Editing a nanobody against ribosomal protein uL22

The target is large ribosomal subunit protein uL22 from the Parcubacteria group.

Target sequence: MKAILNNYRQAPRKVRLAADFLRGQMVVDAEAQLDALTKKASPILKKLLASAVANAVHNNKVEKAKLFIKEIAVDKGLVMKRFFPGAHGRAYPLRRKNSHIKLVLGVKE

Starting nanobody (the binder), numbered sequentially like the target: QVQLQESGGGLVQAGGSLRLSCAASGSVTRIDQGGWYRQAPGKQREFVAISKGDETLYAGSVKGRFTISRDNAKNTVYLQMNSLEPEDTAVYYCNVQIEGTQYWGQGTQVTVSA

The two are predicted to dock like this:
């Protein structure tokens, strides 16, 4: 019962600010918290949660009220260095941090 | 081991105010996140307010009326409830996260009479 998003274009630290509110929460609470949370990552986390819930309900036949967020991990994505060719100037690397987000649901008895 | 002591609940008239307190004791290093949840009779538990770092988050039904705060020196989380309405009647639960572990209080009854 999981959902993954790779290469989301926001720095991991900023995504973690939103994700940290959700860890360990029951799914119904997390949905309300994401609606109230005004962070840039909130809409994508809401979609990711909806995907994981749909998988759990449809494929594992688990009642939504028993689902909780067992794990939400935000890892650094691959950083690509690009060098801009110039005459005699020093090449300046452009670094862009993306995020890999993994959400895993558990079942409360 | 961490224990939570909730206080401040009770009976109040509509329009009144209450302040809930949730004091953590035991092996408390630092409260990373504090929050309040409530469960009205016949309803599912719902989130009310959460404080993490410098950020606060409120359910739409309480925004502007309730204020969450923390006193890290006392390891205590507060919920100031103003302009109370009968619909706020519920058992209120404190939740704190310490070193990645969540702890729940036993609940305190808040009753708002018309």
């Amino acid at each position: 019962m999981k959902a993954i998003l790779n290469n989301y274009r926001q720095a991991p630290r900023k995504v973690r600010l939103a994700a940290d509110f959700l860890r360990g929460q029951m799914v119904v609470d997390a949905e309300a918290q994401l609606d109230a949370l005004t962070k840039k990552a909130s809409p994508i986390l809401k979609k990711l949660l909806a995907s994981a819930v749909a998988n759990a309900v449809h494929n594992n036949k688990v009642e939504k009220a028993k689902l909780f967020i067992k794990e939400i991990a935000v890892d650094k994505g691959l950083v690509m260095k690009r060098f801009f060719p110039g005459a005699h100037g020093r090449a300046y690397p452009l670094r862009r941090k993306n995020s890999h987000i993994k959400l895993v649901l558990g079942v409360k008895e | 081991q961490v224990q939570l002591q909730e206080s401040g609940g009770g009976l109040v008239q509509a329009g009144g105010s209450l302040r809930l307190s949730c004091a953590a004791s035991g092996s408390v290093t630092r409260i990373d996140q504090g929050g309040w949840y409530r469960q009205a009779p016949g309803k599912q538990r719902e989130f009310v307010a959460i404080s993490k770092g410098d950020e606060t988050l409120y359910a739409g039904s309480v925004k502007g009326r309730f204020t969450i705060s923390r006193d890290n020196a006392k390891n205590t989380v507060y919920l100031q409830m103003n302009s109370l309405e009968p619909e706020d009647t519920a058992v209120y639960y404190c939740n704190v996260q310490i070193e990645g572990t969540q702890y729940w209080g036993q609940g305190t009854q808040v009753t708002v009479s018309a």

None of these binders has been made or tested, and every structure and binding effect described here is a prediction.

The first step makes three edits in the binder's CDR2: K52F, E55R and L57K. K52 rests against target D20 and F21, E55 touches F21 and forms a salt bridge with target K39, and L57 lies among target F21, Q33, A36 and L37. The combination is predicted to impair binding. The variant cannot be placed reliably on the target, so its contacts are unknown. Putting a charge into the largely nonpolar surroundings of position 57 is one possible cause, but the three effects cannot be separated. The starting design remains the parent sequence.

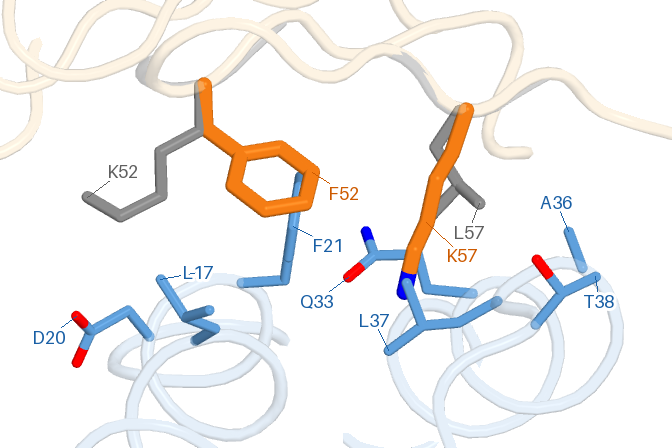
L57K and K52F laid onto the earlier pose near target D20, F21, A36 and L37, with old side chains in gray, new ones in orange and target residues in blue. In every panel, a dashed line is a polar contact in that particular model; a bond that most other predictions lack is treated as absent in the text.

The next step is E99R, a charge reversal at a CDR3 position with no lasting contact with the target. The edit is predicted to be harmless, and it is not kept. Arginine also stays clear of the target, which probably explains the indifference, although binder K52 picks up a hydrogen bond to the backbone of target D20.

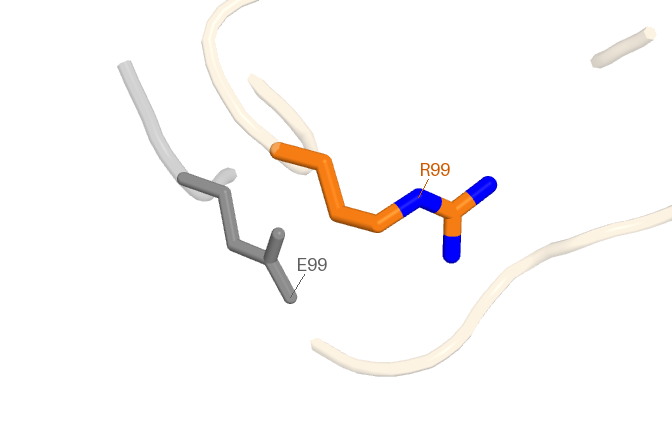
E99R, with no target residue close enough to be drawn.

Step three pairs I50L with Y58K in CDR2. I50 sits against target F21 and Q33, while Y58 only grazes target A36. Predicted binding is essentially unchanged, and the parent sequence stays. The binder shifts, leaving L50 on F21 alone and K58 brushing target L37. Binder K52 gains the bond to the D20 backbone and binder W104 meets target D29, but binder Y37 loses its hydrogen bond to target Q25. These gains and losses may roughly cancel.

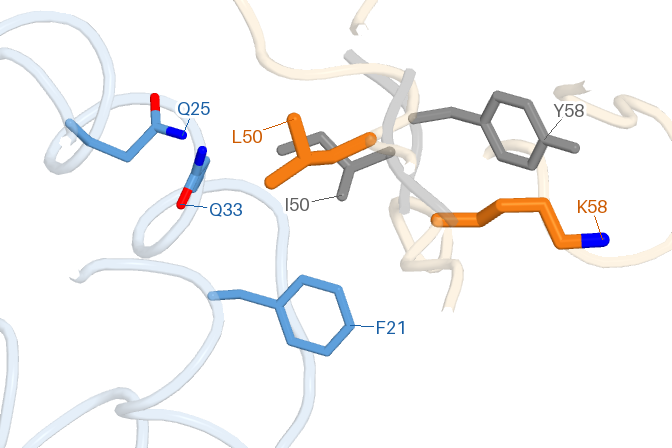
I50L and Y58K, shown with target F21, Q25 and Q33.

Step four, Y58G, removes the side chain of that same tyrosine at the margin of target A36. The edit is predicted to stabilize the complex. Glycine itself hardly reaches target L37, but the binder settles into a shifted position. Binder Q33 now hydrogen bonds to the backbone of target F21, binder Y37 bonds to the backbone of target D29, and binder F47 reaches target L37, while I50 loses touch with target Q33. The benefit seems indirect: shedding a bulky ring, or gaining glycine's backbone freedom, may let other residues fit better. This variant becomes the parent sequence.

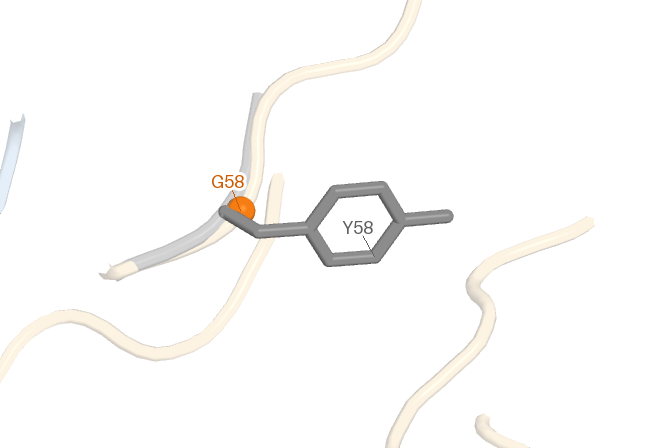
Y58G, with the old binder laid onto the new pose and no target residue near enough to draw.

Step five tries Q33L in the binder's CDR1, where the glutamine hydrogen bonds to the backbone of target F21. In silico the variant performs about as well as the parent sequence, and it is set aside. Leucine leans on F21, and binder Q97 gains a hydrogen bond to the backbone of target G24. Trading a polar contact for a nonpolar one appears to be an even exchange here.

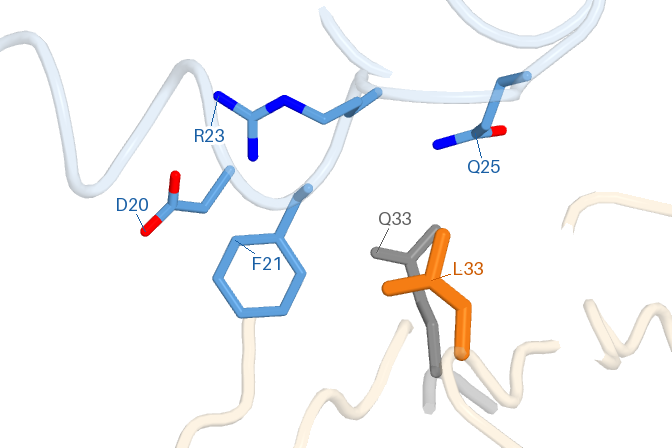
Q33L beside target D20, F21, R23 and Q25.

Step six combines Q33L with Q97L in CDR3. In the parent sequence these glutamines hydrogen bond to the target backbone, at F21 and R23 respectively. The pair is predicted to improve binding, and both edits are carried forward. L33 lies against target F21 and Q25, and L97 covers target G24. The backbone of binder G100 gains a hydrogen bond to target K108 and binder Q102 gains one to target D29, while binder E55 loses contact with target L17. Since Q33L alone made no difference, Q97L appears to supply the gain, at least when L33 is present. Glycine leaves its backbone exposed, so G24 plausibly offers a surface for leucine to rest on.

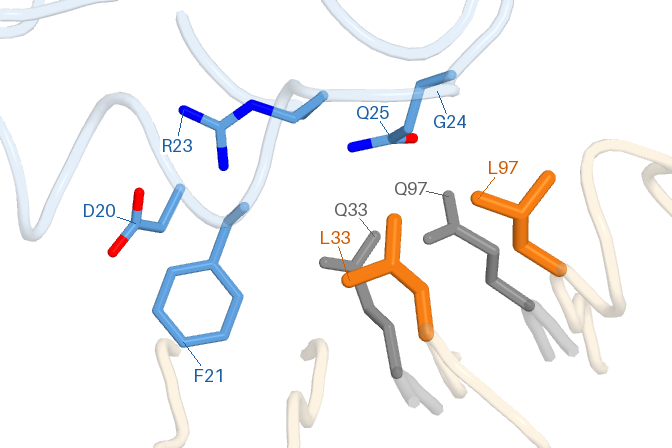
Q33L and Q97L with target F21, R23, G24 and Q25.

Step seven, L33I, exchanges the leucine lying on target F21 and Q25 for its isomer. The edit is predicted to destabilize the complex, and L33 stays. Isoleucine only skims target F21, R23 and Q25, although binder I50 regains target Q33. Isoleucine branches closer to the backbone than leucine does, so it probably puts its bulk in a less useful place. Equal size and similar hydrophobicity do not ensure an equal fit.

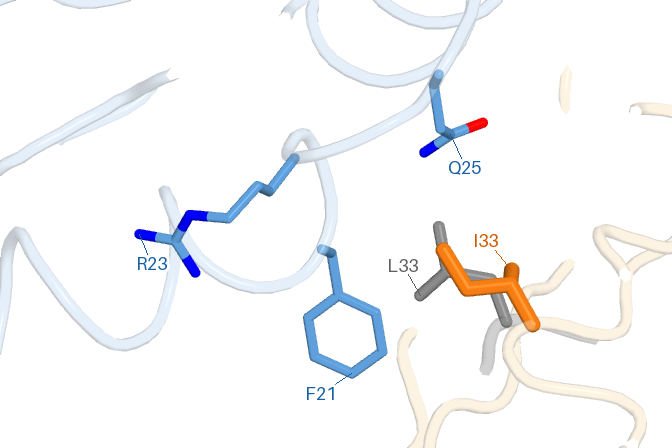
L33I next to target F21, R23 and Q25.

Step eight makes L33Q and E55D, restoring glutamine at the contact with target F21 and Q25 and shortening the acid that also touches F21. This variant underperforms in silico and is dropped. Q33 hydrogen bonds to the backbone of target R23 and D55 still touches F21, but binder L97 comes away from target G24. The two leucines may therefore support each other, though E55D could share responsibility for the loss.

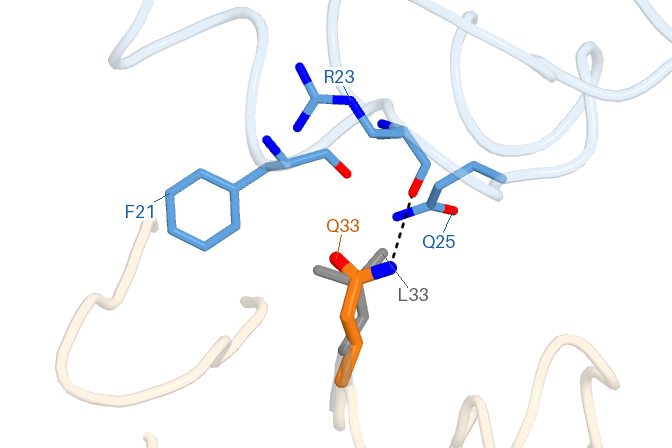
L33Q with target F21, R23 and Q25.

Step nine is T101R, at a CDR3 threonine that makes no persistent contact with the target. Predicted binding stays about level, so the parent sequence is retained. The longer, charged side chain finds no steady partner either, and probably adds nothing for that reason.

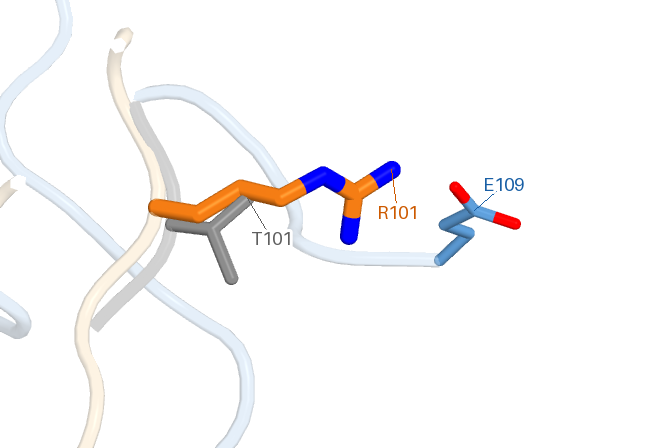
T101R, shown with target E109.

Step ten returns to E99R, now in the parent sequence carrying G58, L33 and L97, where E99 still has no regular contact with the target. The edit is again predicted to be harmless and is not adopted. R99 remains unengaged, suggesting that this position accepts either charge.

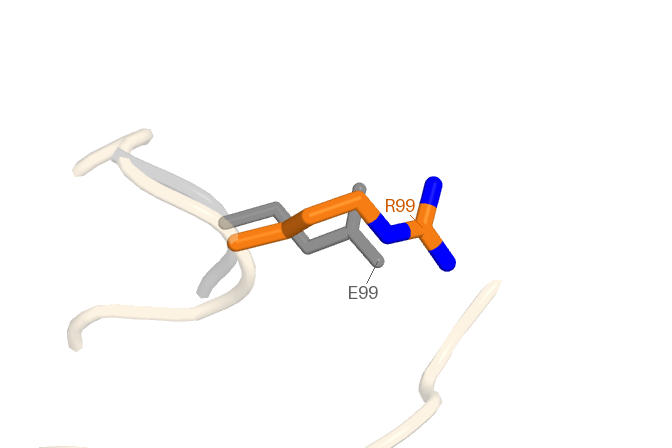
E99R, with no target residue within drawing distance.

Step eleven brings together K52F, L57K and G100S. K52 hydrogen bonds to the backbone of target D20 and rests on F21, though it is near the like charge of target R23. L57 touches target F21 and L37, and the G100 backbone bonds to target K108. The edits are predicted to impair binding severely and are discarded. The binder adopts a different pose, with F52 against target K14, L17 and L37, K57 against A36, and S100 hydrogen bonded to D20. These new contacts evidently do not make up for the old arrangement around F21. K52F and L57K also appeared together in step one, which casts suspicion on the pair without singling out either.

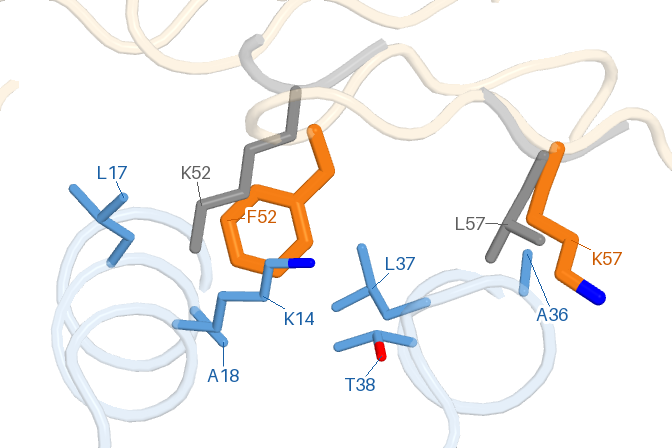
K52F and L57K near target K14, L17, A36 and L37, with the old binder laid onto the new pose.

Step twelve makes I50Q, K52R and A59W. I50 and K52 both contact target F21, K52 also bonds to the D20 backbone, and A59 sits against target A36. The set is predicted to be very harmful and is not kept. No dependable binding geometry emerges. A polar group beside F21, a broader charged group near target R23, or a large ring in the space of an alanine could each be responsible.

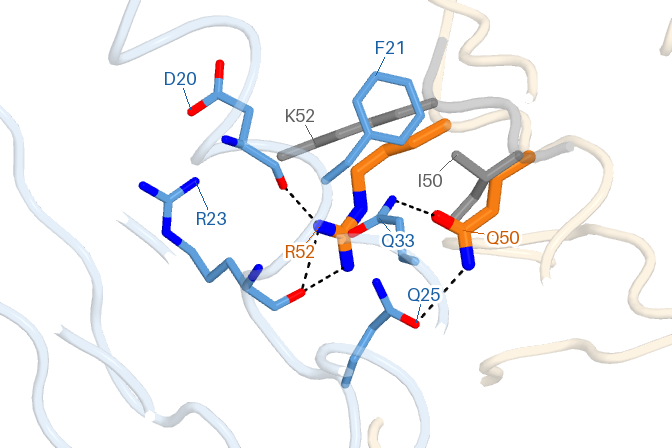
K52R and I50Q with target D20, F21, R23 and Q33.

Step thirteen is Q102D, at the CDR3 glutamine that hydrogen bonds to target D29. This edit is predicted to destabilize the complex greatly, and Q102 is retained. Aspartate cannot donate a hydrogen bond as the amide does, and it places a negative charge close to that of D29. The likely repulsion seems to spread its effects: binder L33 leaves target F21, L97 leaves G24, and binder Y37 loses its bond to the D29 backbone while gaining one to target Q33.

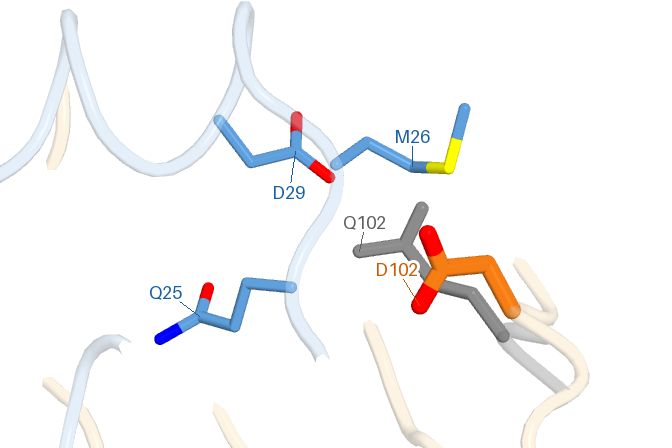
Q102D beside target Q25, M26 and D29.

Step fourteen tests L33V, K52E and A59I. The original residues touch target F21 and Q25, target D20 and F21, and target A36, respectively. The variant underperforms by a wide margin in silico, leaving the parent sequence in place. Its position on the target is too uncertain for contacts to be read. Valine branches early, like the isoleucine of step seven, and glutamate would bring an acid near target D20, but neither explanation is tested separately.

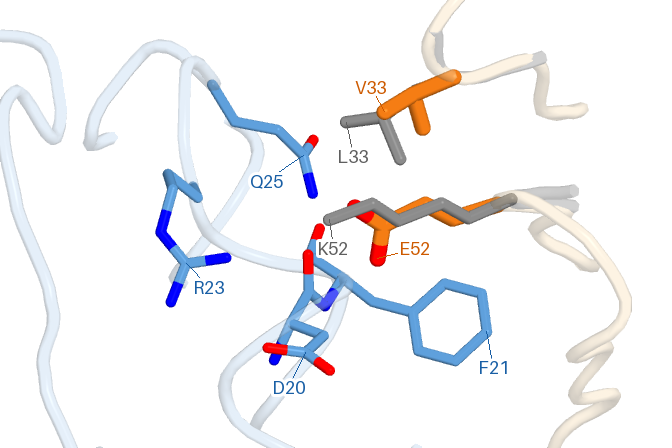
K52E and L33V laid onto the earlier pose, with target D20, F21, R23 and Q25.

Step fifteen applies I50L, E55L and T56I around target F21, which I50 and E55 contact and T56 just brushes. A large loss of binding is predicted, and the edits are dropped. The variant has no well-defined placement, so contacts cannot explain the result. I50L was tolerated in step three, though in a different background. Simply making the neighbors of an aromatic ring more hydrophobic is no guarantee of a better fit.

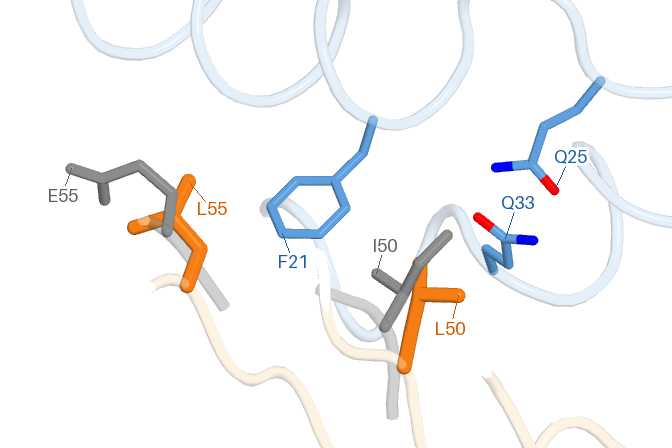
I50L and E55L with target F21, Q25 and Q33.

Step sixteen consists of E55R, I98V and E99R. E55 lies against target F21, while I98 and E99 have no sustained contact with the target. Together the edits are predicted to be helpful, and all three enter the parent sequence. R55 keeps the F21 contact and also reaches target D20, forming a salt bridge, whereas V98 and R99 stay out of the interface. E99R alone was neutral and the charge pairing makes E55R the likeliest contributor, but a role for I98V cannot be excluded. E55R also appeared in the unfavorable variant of step one, so any benefit may depend on keeping K52 and L57, or on the edits adopted since.

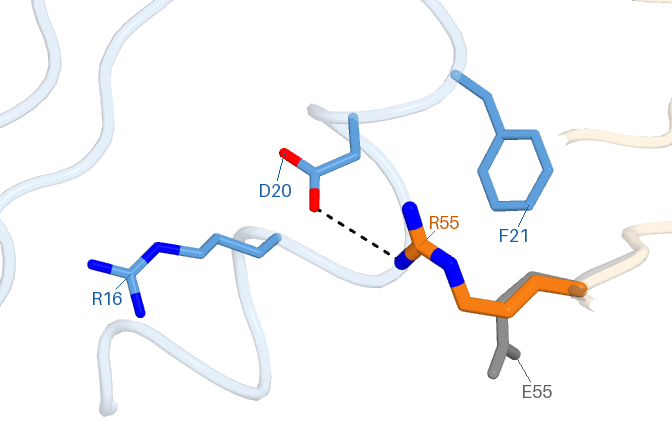
E55R with target R16, D20 and F21.

Step seventeen joins I50L with Q102I. I50 rests on target F21, and Q102 hydrogen bonds to target D29 and the backbone of M26. The pair is predicted to impair binding heavily and is not carried forward. L50 still touches F21, and I102 lies against target Q25 and M26 but has no side-chain group for hydrogen bonding. Binder Y37 again trades its bond to the D29 backbone for one to target Q33. The resemblance to step thirteen points toward the loss of Q102, although I50L may contribute.

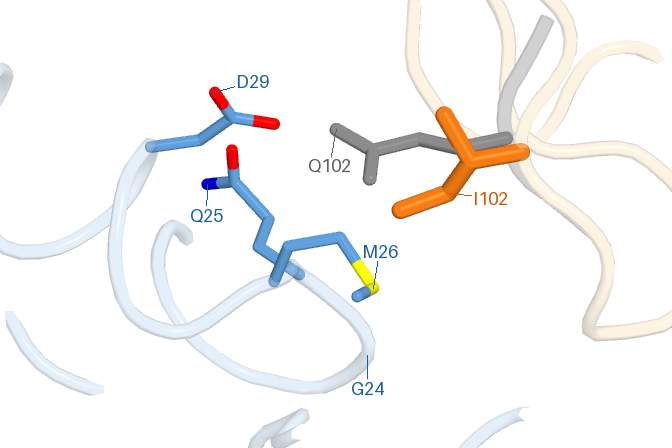
Q102I with target G24, Q25, M26 and D29.

The best design overall is the one from step sixteen, carrying Q33L, E55R, Y58G, Q97L, I98V and E99R. It far outperforms the starting design in silico, though its interface is predicted with only moderate confidence.

Final sequence: QVQLQESGGGLVQAGGSLRLSCAASGSVTRIDLGGWYRQAPGKQREFVAISKGDRTLGAGSVKGRFTISRDNAKNTVYLQMNSLEPEDTAVYYCNVLVRGTQYWGQGTQVTVSA

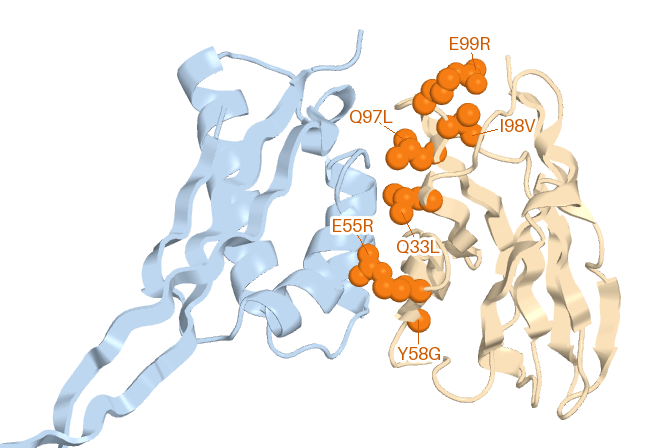
The final complex, with the target in pale blue, the binder in pale orange and side chains that differ from the start as orange spheres.

Against this target, the predictions favor a binder that surrounds F21 and offers polar partners to the acids D20 and D29. Binder I50, K52, R55 and L57 gather on F21, with K52 bonding to the D20 backbone and R55 pairing with its charge. Target D29 takes a salt bridge from binder R45, hydrogen bonds from Y37 and Q102, and contact from W104. Leucines at binder positions 33 and 97 suit the target loop at Q25 and G24. Binder F47 covers target Q33, A36 and L37, while the backbones of binder G60 and G100 bond to target A36 and K108. Glycine is favored at binder position 58, and positions 99 and 101 tolerate arginine without evident gain.

The predictions argue against an acid at binder position 102, and probably against any side chain there that cannot donate a hydrogen bond. They also disfavor early-branching side chains at position 33. Replacing K52, putting a charge at 57 or enlarging A59 calls for caution, although those edits were only tried in combination with others.